# Reshaping a helical minibinder against Cystatin-13

A tryptophan at the end of a long, largely hydrophobic helix marks this site on mammalian Cystatin-13. An 80-residue minibinder lays two helices along that stretch, and the first also reaches the target's neighbouring strands and loops.

Target sequence: MARFLQTLLFLVIMVEFVSRRVEAWGSPQIVRPFEDIPKSYVYVQHALWYAMKEYNKASNDLYNFRVVDILKSQEQITDSLEYYLEVNIARTMCKKIAGDNENCLFQQDPKMKKMVFCIFIVSSKPWKFELKMLKKQCKDI

Starting binder: SPEAEMIIMMIIIAEQLIKQIERLREILDEIEEETRRNPKGSEEDEEKLRAIAELKELLKIVKALLEELIEELIEELRRQ

Computed backbone of the complex, before any changes:
């Protein structure tokens, strides 16, 4: 375990070093459109985990929301790795004050059910250990 | 498990570093082309082109090490 982490940290530092050298020369704009990527990829799941953490933290609802469906997952590479996600999320039976629980059952009482469609854009710079929410746009459905 | 979650996080970071390496390679190619197209002076240009070549070689080595690390991490994950 420790040797894997040490190797990874060294490689992170090497990538950051090159990134800084390139930035000092004035990086040209290389524009690539968002491209579809499989929703099963671990970094898509990780970006969505971050987005849902931020959603639930900002929410005034009593209960945590969890992803029901991933409708679209796309990647764009700019000066960061950007993930465009279209998802349906729904209220669970777990109260936010009880902490995070990824195994929460969805609300089943019709009076408590709530489903929301969201568009998230998440930016990742793992060479800087940085995650940011660039866009959150949600609509009740 | 906590161990499996750490391994998955390391895989995520390593795969994303490879994507950044590919982007940096493309940027270095573009900077090289611009340098050849708009020279400023032979000594300054030669030093910049040499630095670009060295960075490209470093990225190649780092990418290979990341690929090896990912294979080892996947194998370790399966030992869960």
């Amino acid at each position: 375990m420790a040797r894997f982490l040490q190797t990874l940290l060294f490689l992170v530092i090497m990538v950051e070093f090159v990134s800084r050298r390139v930035e000092a020369w004035g990086s040209p704009q290389i524009v690539r459109p968002f491209e579809d990527i499989p929703k099963s990829y671990v970094y898509v799941q990780h970006a969505l985990w971050y987005a849902m953490k931020e959603y639930n933290k900002a929410s005034n609802d009593l209960y945590n929301f969890r992803v029901v469906d991933i409708l679209k997952s796309q990647e764009q590479i700019t000066d960061s790795l950007e993930y465009y996600l279209e998802v349906n999320i729904a209220r669970t039976m777990c109260k936010k004050i009880a902490g995070d629980n990824e195994n929460c059952l969805f609300q089943q009482d019709p009076k408590m059910k709530k489903m929301v469609f969201c568009i998230f854009i998440v930016s990742s710079k793992p060479w800087k250990f940085e995650l940011k929410m660039l866009k959150k746009q949600c609509k009740d459905i | 498990s906590p161990e499996a979650e750490m391994i998955i996080m390391m895989i995520i970071i390593a795969e994303q570093l490879i994507k950044q390496i590919e982007r940096l390679r493309e940027i270095l190619d573009e900077i090289e082309e611009e340098t050849r197209r708009n020279p400023k002076g032979s000594e300054e240009d030669e030093e910049k082109l040499r630095a670009i070549a060295e960075l490209k070689e470093l990225l190649k080595i780092v990418k290979a090490l990341l690929e090896e690390l990912i294979e080892e991490l996947i194998e370790e994950l399966r030992r869960q």

Every structure here is computed, and every verdict on binding is a prediction drawn from a modeled interface, with nothing measured. Each design makes its replacements in the parent, the best binder so far.

## L17F/Q20I

In the model, L17F/Q20I renders the binder less sticky toward the target. Binder L17 sits against target V12, V15 and W127, and phenylalanine trades V12 for L8. Isoleucine at 20 reaches target L81 but gives up V15 and the glutamine's hydrogen bond to S19. The added hydrophobic bulk may fit poorly here, and the parent stays.

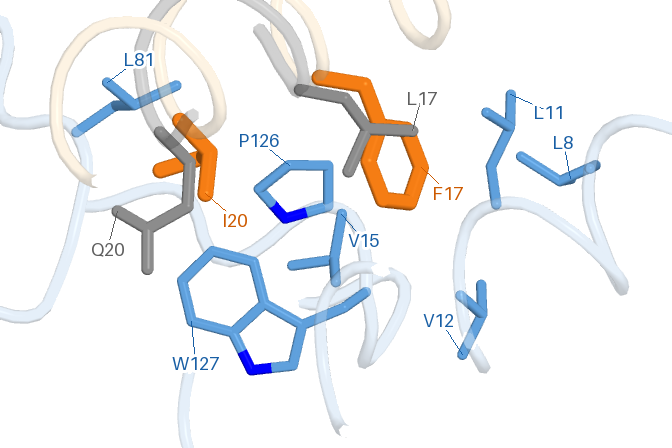
L17F/Q20I near target L8, V12, V15, L81 and W127, with old side chains gray, new ones orange and target residues blue. The close-ups each come from a single predicted structure, whose polar contacts are dashed; the text follows the consensus of the predictions, so the two can differ.

## A14Y/L17V/L55K

With the parent as the baseline, A14Y/L17V/L55K lowers predicted affinity. Tyrosine at 14 gains a hydrogen bond to the backbone of target F4, but the shorter valine at 17 loses target V12 and V15. On the second helix, lysine at 55 leaves target W25 for F17, V18 and R21. Thinner packing and a charge on an oily surface could both contribute. None is kept.

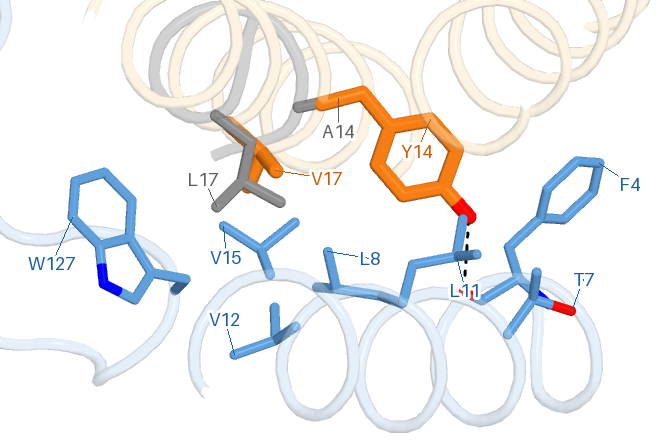
L17V and A14Y beside target F4, L8, V12, V15 and W127.

## I27M/L66N

Relative to the parent, I27M/L66N makes an equivalent binder by prediction. Methionine at 27 covers the same target residues as isoleucine: V22, S27, P28 and I30. Asparagine at 66, though polar, still meets target L11. Both positions appear to have some latitude, and the parent is unchanged.

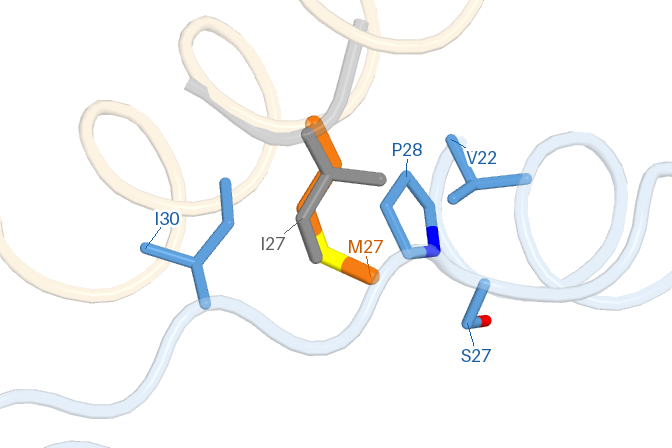
I27M against target V22, S27, P28 and I30.

## M9I/E72D

M9I/E72D leaves the modeled binder no more or less sticky. Isoleucine at 9 loses the methionine's contact with target H46, which suggests that this contact matters little. The shorter acid at 72 still touches target F4. Neither is carried forward.

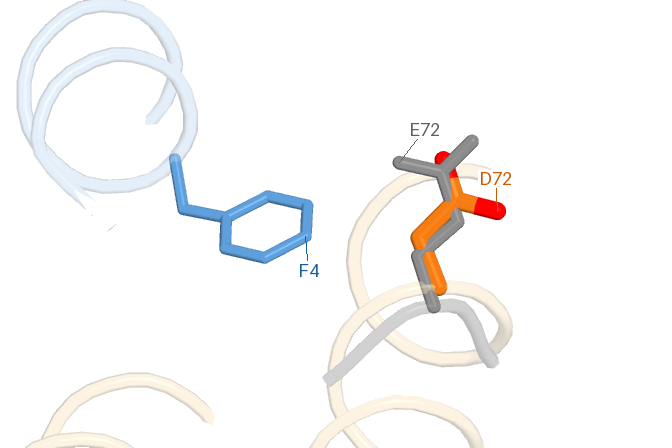
E72D next to target F4.

## R23E/V62I

R23E/V62I keeps predicted affinity at the parent's level. Binder R23 lies along target I77, T78 and D79 and hydrogen-bonds to the T78 backbone, whereas glutamate retains only I77. Isoleucine at 62 meets target L11 and M14 just as valine does. The contacts do not explain why the losses at 23 carry no net cost. The parent stands.

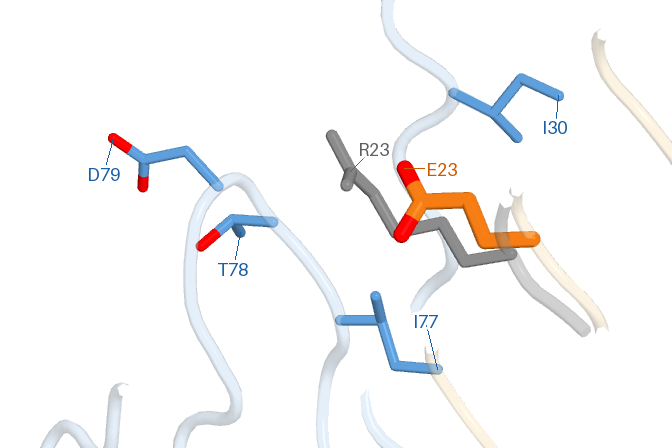
R23E near target I77, T78 and D79.

## E15M/E76K

E15M/E76K is predicted to bind about as well as the parent. Methionine at 15 rests on target Y43, as the glutamate does. Lysine at 76 keeps target F4 and adds M1. Neither position seems to depend on a negative charge, and the pair is set aside.

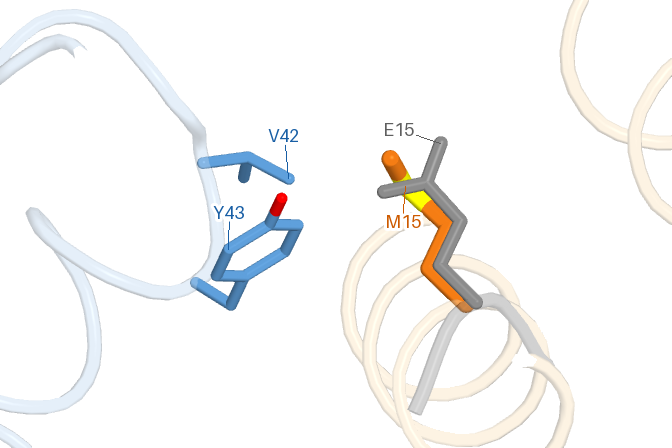
E15M beside target V42 and Y43.

## K19F/I31L

K19F/I31L leaves computed stickiness about where it is. Phenylalanine at 19 keeps target Y43 but loses L81 and the lysine's salt bridge to E75. Leucine at 31 holds target W25 and lets go of P28. The salt bridge looks dispensable, perhaps because water competes for such charges. The parent remains.

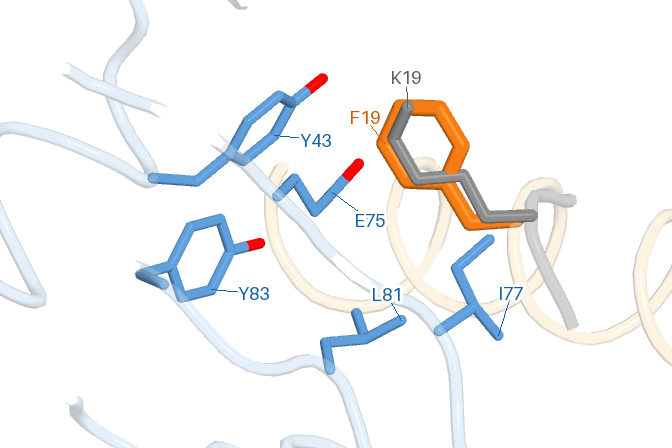
K19F among target Y43, E75, I77 and L81.

## I12M/R23H

Against the parent, I12M/R23H raises predicted affinity. Methionine at 12 touches the same target V42, Y43 and H46 as isoleucine, and binder I8 now reaches V42 too. Histidine at 23 keeps target I77 and the hydrogen bond to the T78 backbone. Flexible methionine may settle better against the two target rings, but some hydrogen bonds vanish elsewhere and the source of the gain is unclear. This design becomes the parent.

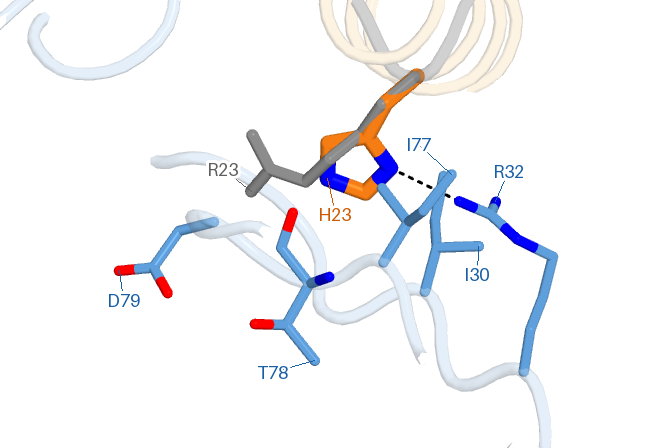
R23H alongside target I77, T78 and D79.

## Q16F/E26N

Relative to the new parent, Q16F/E26N makes a poorer binder in the model. Binder Q16 nestles among target Y43, L81 and P126 and hydrogen-bonds to Y83. Phenylalanine keeps those three neighbours but cannot form the bond. Asparagine at 26 gives up the salt bridge to target R32 and only grazes it. Either polar loss could be responsible, and both replacements are dropped.

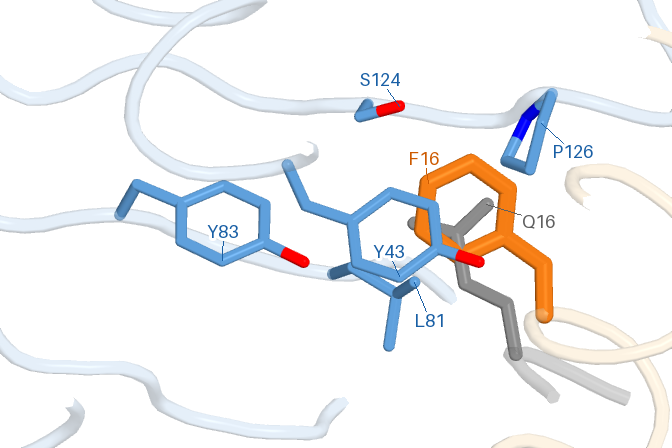
Q16F among target Y43, L81, Y83 and P126.

## Q20R/I27Q/E30F

Q20R/I27Q/E30F renders the binder stickier in the prediction. Arginine at 20 stays on target W127, adds V15, and hydrogen-bonds to S19 and the D79 backbone. Glutamine at 27 preserves the isoleucine's packing while bonding to target D79 and the P28 backbone. Phenylalanine replaces glutamate against target P28, and aromatic rings often pair well with proline. Adding polar links without sacrificing packing plausibly helps, though the credit is shared. All three enter the parent.

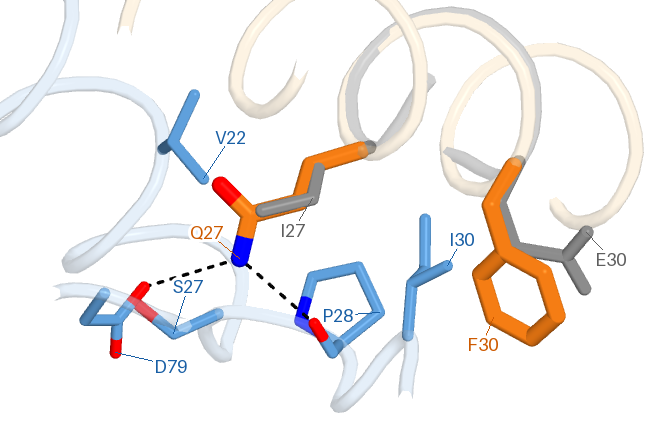
I27Q and E30F around target V22, P28, I30 and D79.

## Q16E/H23R/E26A

With that parent as the baseline, Q16E/H23R/E26A lowers predicted affinity sharply. Glutamate at 16 and alanine at 26 make no lasting contact, so the links to target Y83 and R32 disappear. Arginine at 23 merely brushes target V31 and I77. Since arginine fits there in the starting binder, the other replacements or its altered surroundings probably matter. A charge at 16 may be hard to bury against target L81 and P126. The parent is retained.

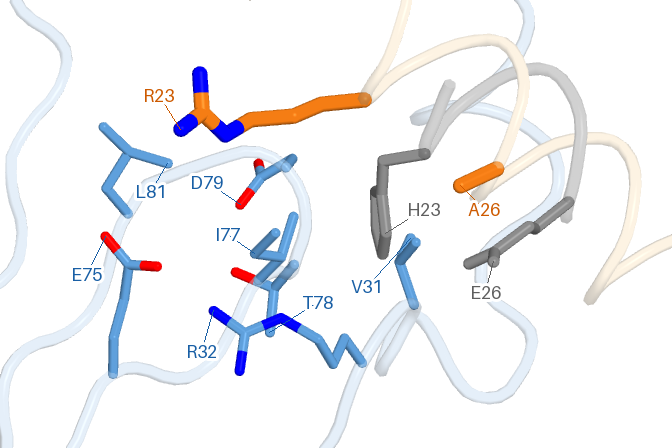
H23R and E26A near target V31, R32, I77 and T78.

## R20A/L73K

R20A/L73K yields a predicted equal of the parent. Alanine at 20 still touches target W127 but loses V15 and both hydrogen bonds. Lysine at 73 takes over the leucine's contact with target F4. The arginine's bonds therefore seem less important than they look. Neither replacement is adopted.

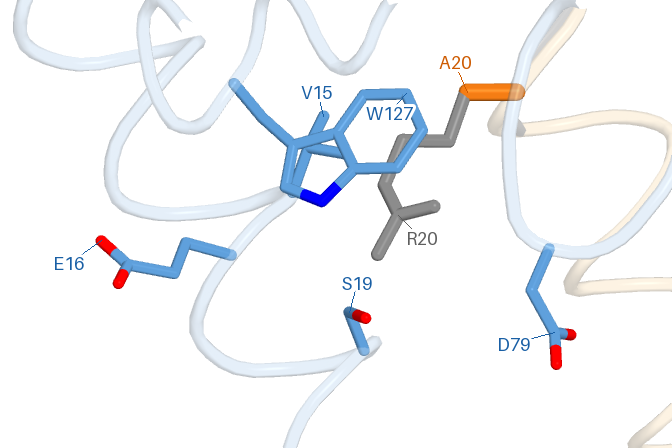
R20A near target V15, S19, D79 and W127.

## R20L/E26D

R20L/E26D makes the modeled binder less sticky. Leucine at 20 keeps target V15 and W127 without the hydrogen bonds, but the alanine design loses those too at no net cost. Aspartate at 26 preserves the salt bridge to target R32. Leucine's branched shape or aspartate's shorter reach might be at fault, and the contacts cannot say which. The parent stays.

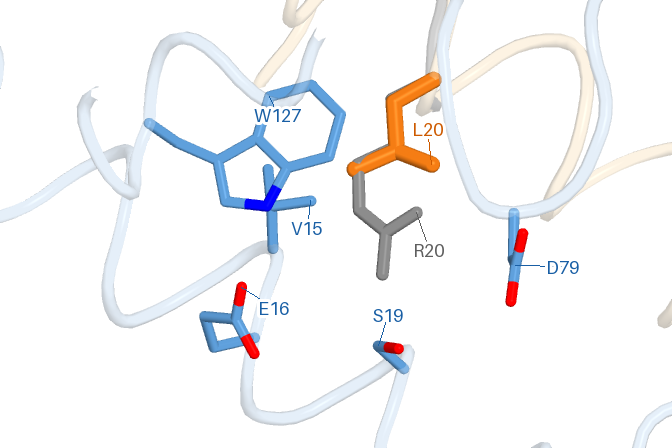
R20L beside target V15, S19, D79 and W127.

## E3R/P39Y

Compared with the parent, E3R/P39Y raises computed affinity. Arginine at 3 touches target M1, as glutamate does, and position 39, in the binder's loop, has no stable target contact before or after. Elsewhere, binder M10 reaches target M1, binder E15 hydrogen-bonds to target Y43, and binder R20 forms a salt bridge with target D79. The effect may be indirect, through a small shift in how the binder sits. Both are carried forward.

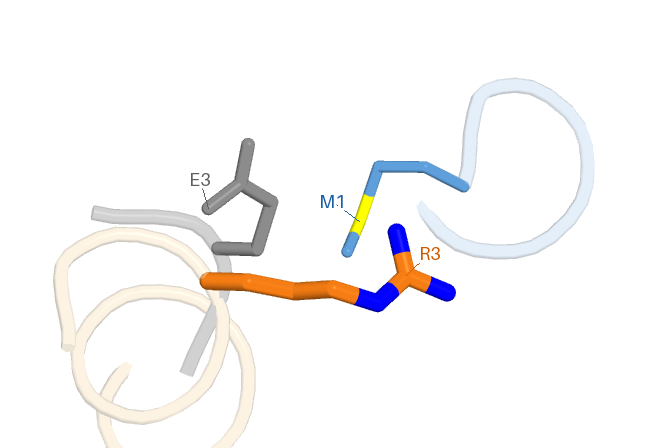
E3R next to target M1.

## M12I/F30Q/V62T

Relative to this parent, M12I/F30Q/V62T is predicted to make a poorer binder. Isoleucine at 12 keeps the same partners, but binder I8 loses target V42, the contact that arrived with I12M/R23H. Glutamine at 30 touches target P28 and I30 without offering a ring. Threonine at 62 loses target M14 and puts a hydroxyl-bearing side chain beside L11. Weaker hydrophobic packing is a plausible common cause. None is kept.

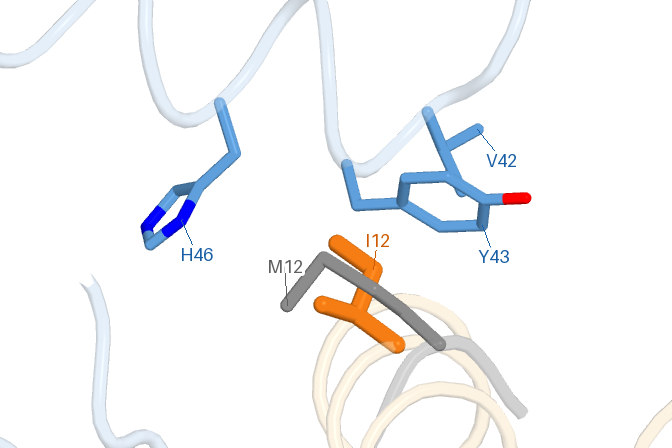
M12I against target V42, Y43 and H46.

## I7Q/E26R

In the model, I7Q/E26R renders the binder less sticky. Glutamine at 7 still touches target M1, but binder M6 and M10 lose it. Arginine at 26 replaces the salt bridge with a positive charge close to target R32. Repulsion and looser packing around the target's first residue may both count, and the parent stands.

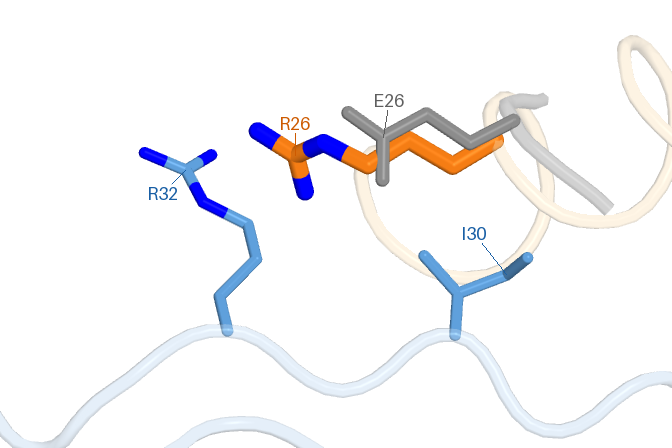
E26R near target I30 and R32.

## The resulting binder

The best design carries E3R/I12M/Q20R/R23H/I27Q/E30F/P39Y. It is predicted to bind far better than the starting binder, with a confidently modeled interface.

Final binder: SPRAEMIIMMIMIAEQLIKRIEHLREQLDFIEEETRRNYKGSEEDEEKLRAIAELKELLKIVKALLEELIEELIEELRRQ

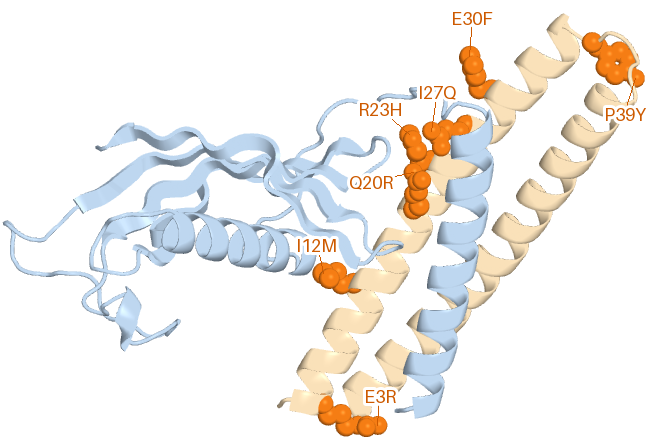
The whole final complex, with the target pale blue, the binder pale orange and side chains that differ from the start as orange spheres.

## What the target wants

The predictions favor hydrophobic cover along the target's long helix. Binder M10 and L69 flank target F4 and L8, binder L17 meets target V12, V15 and W127, and binder V62 covers target L11 and M14. Binder L28, I31, I52 and L55 surround target W25. Leucine looks the right size at 17, valine or isoleucine suits 62, and methionine at 12 and phenylalanine at 30 belong to improved designs.

Toward the target's strands and loops, the models favor polar side chains that also pack: binder Q16 against target Y83, H23 against the T78 backbone, Q27 against P28 and D79, and E26 opposite R32. Arginine at 20 fits well but appears optional.

The predictions argue against a ring or a charge at 16, resizing 17, and leucine or isoleucine at 20. Every design that replaces E26 also fares worse, even when the charge is kept. Because each design combines replacements, these preferences remain inferences about individual positions.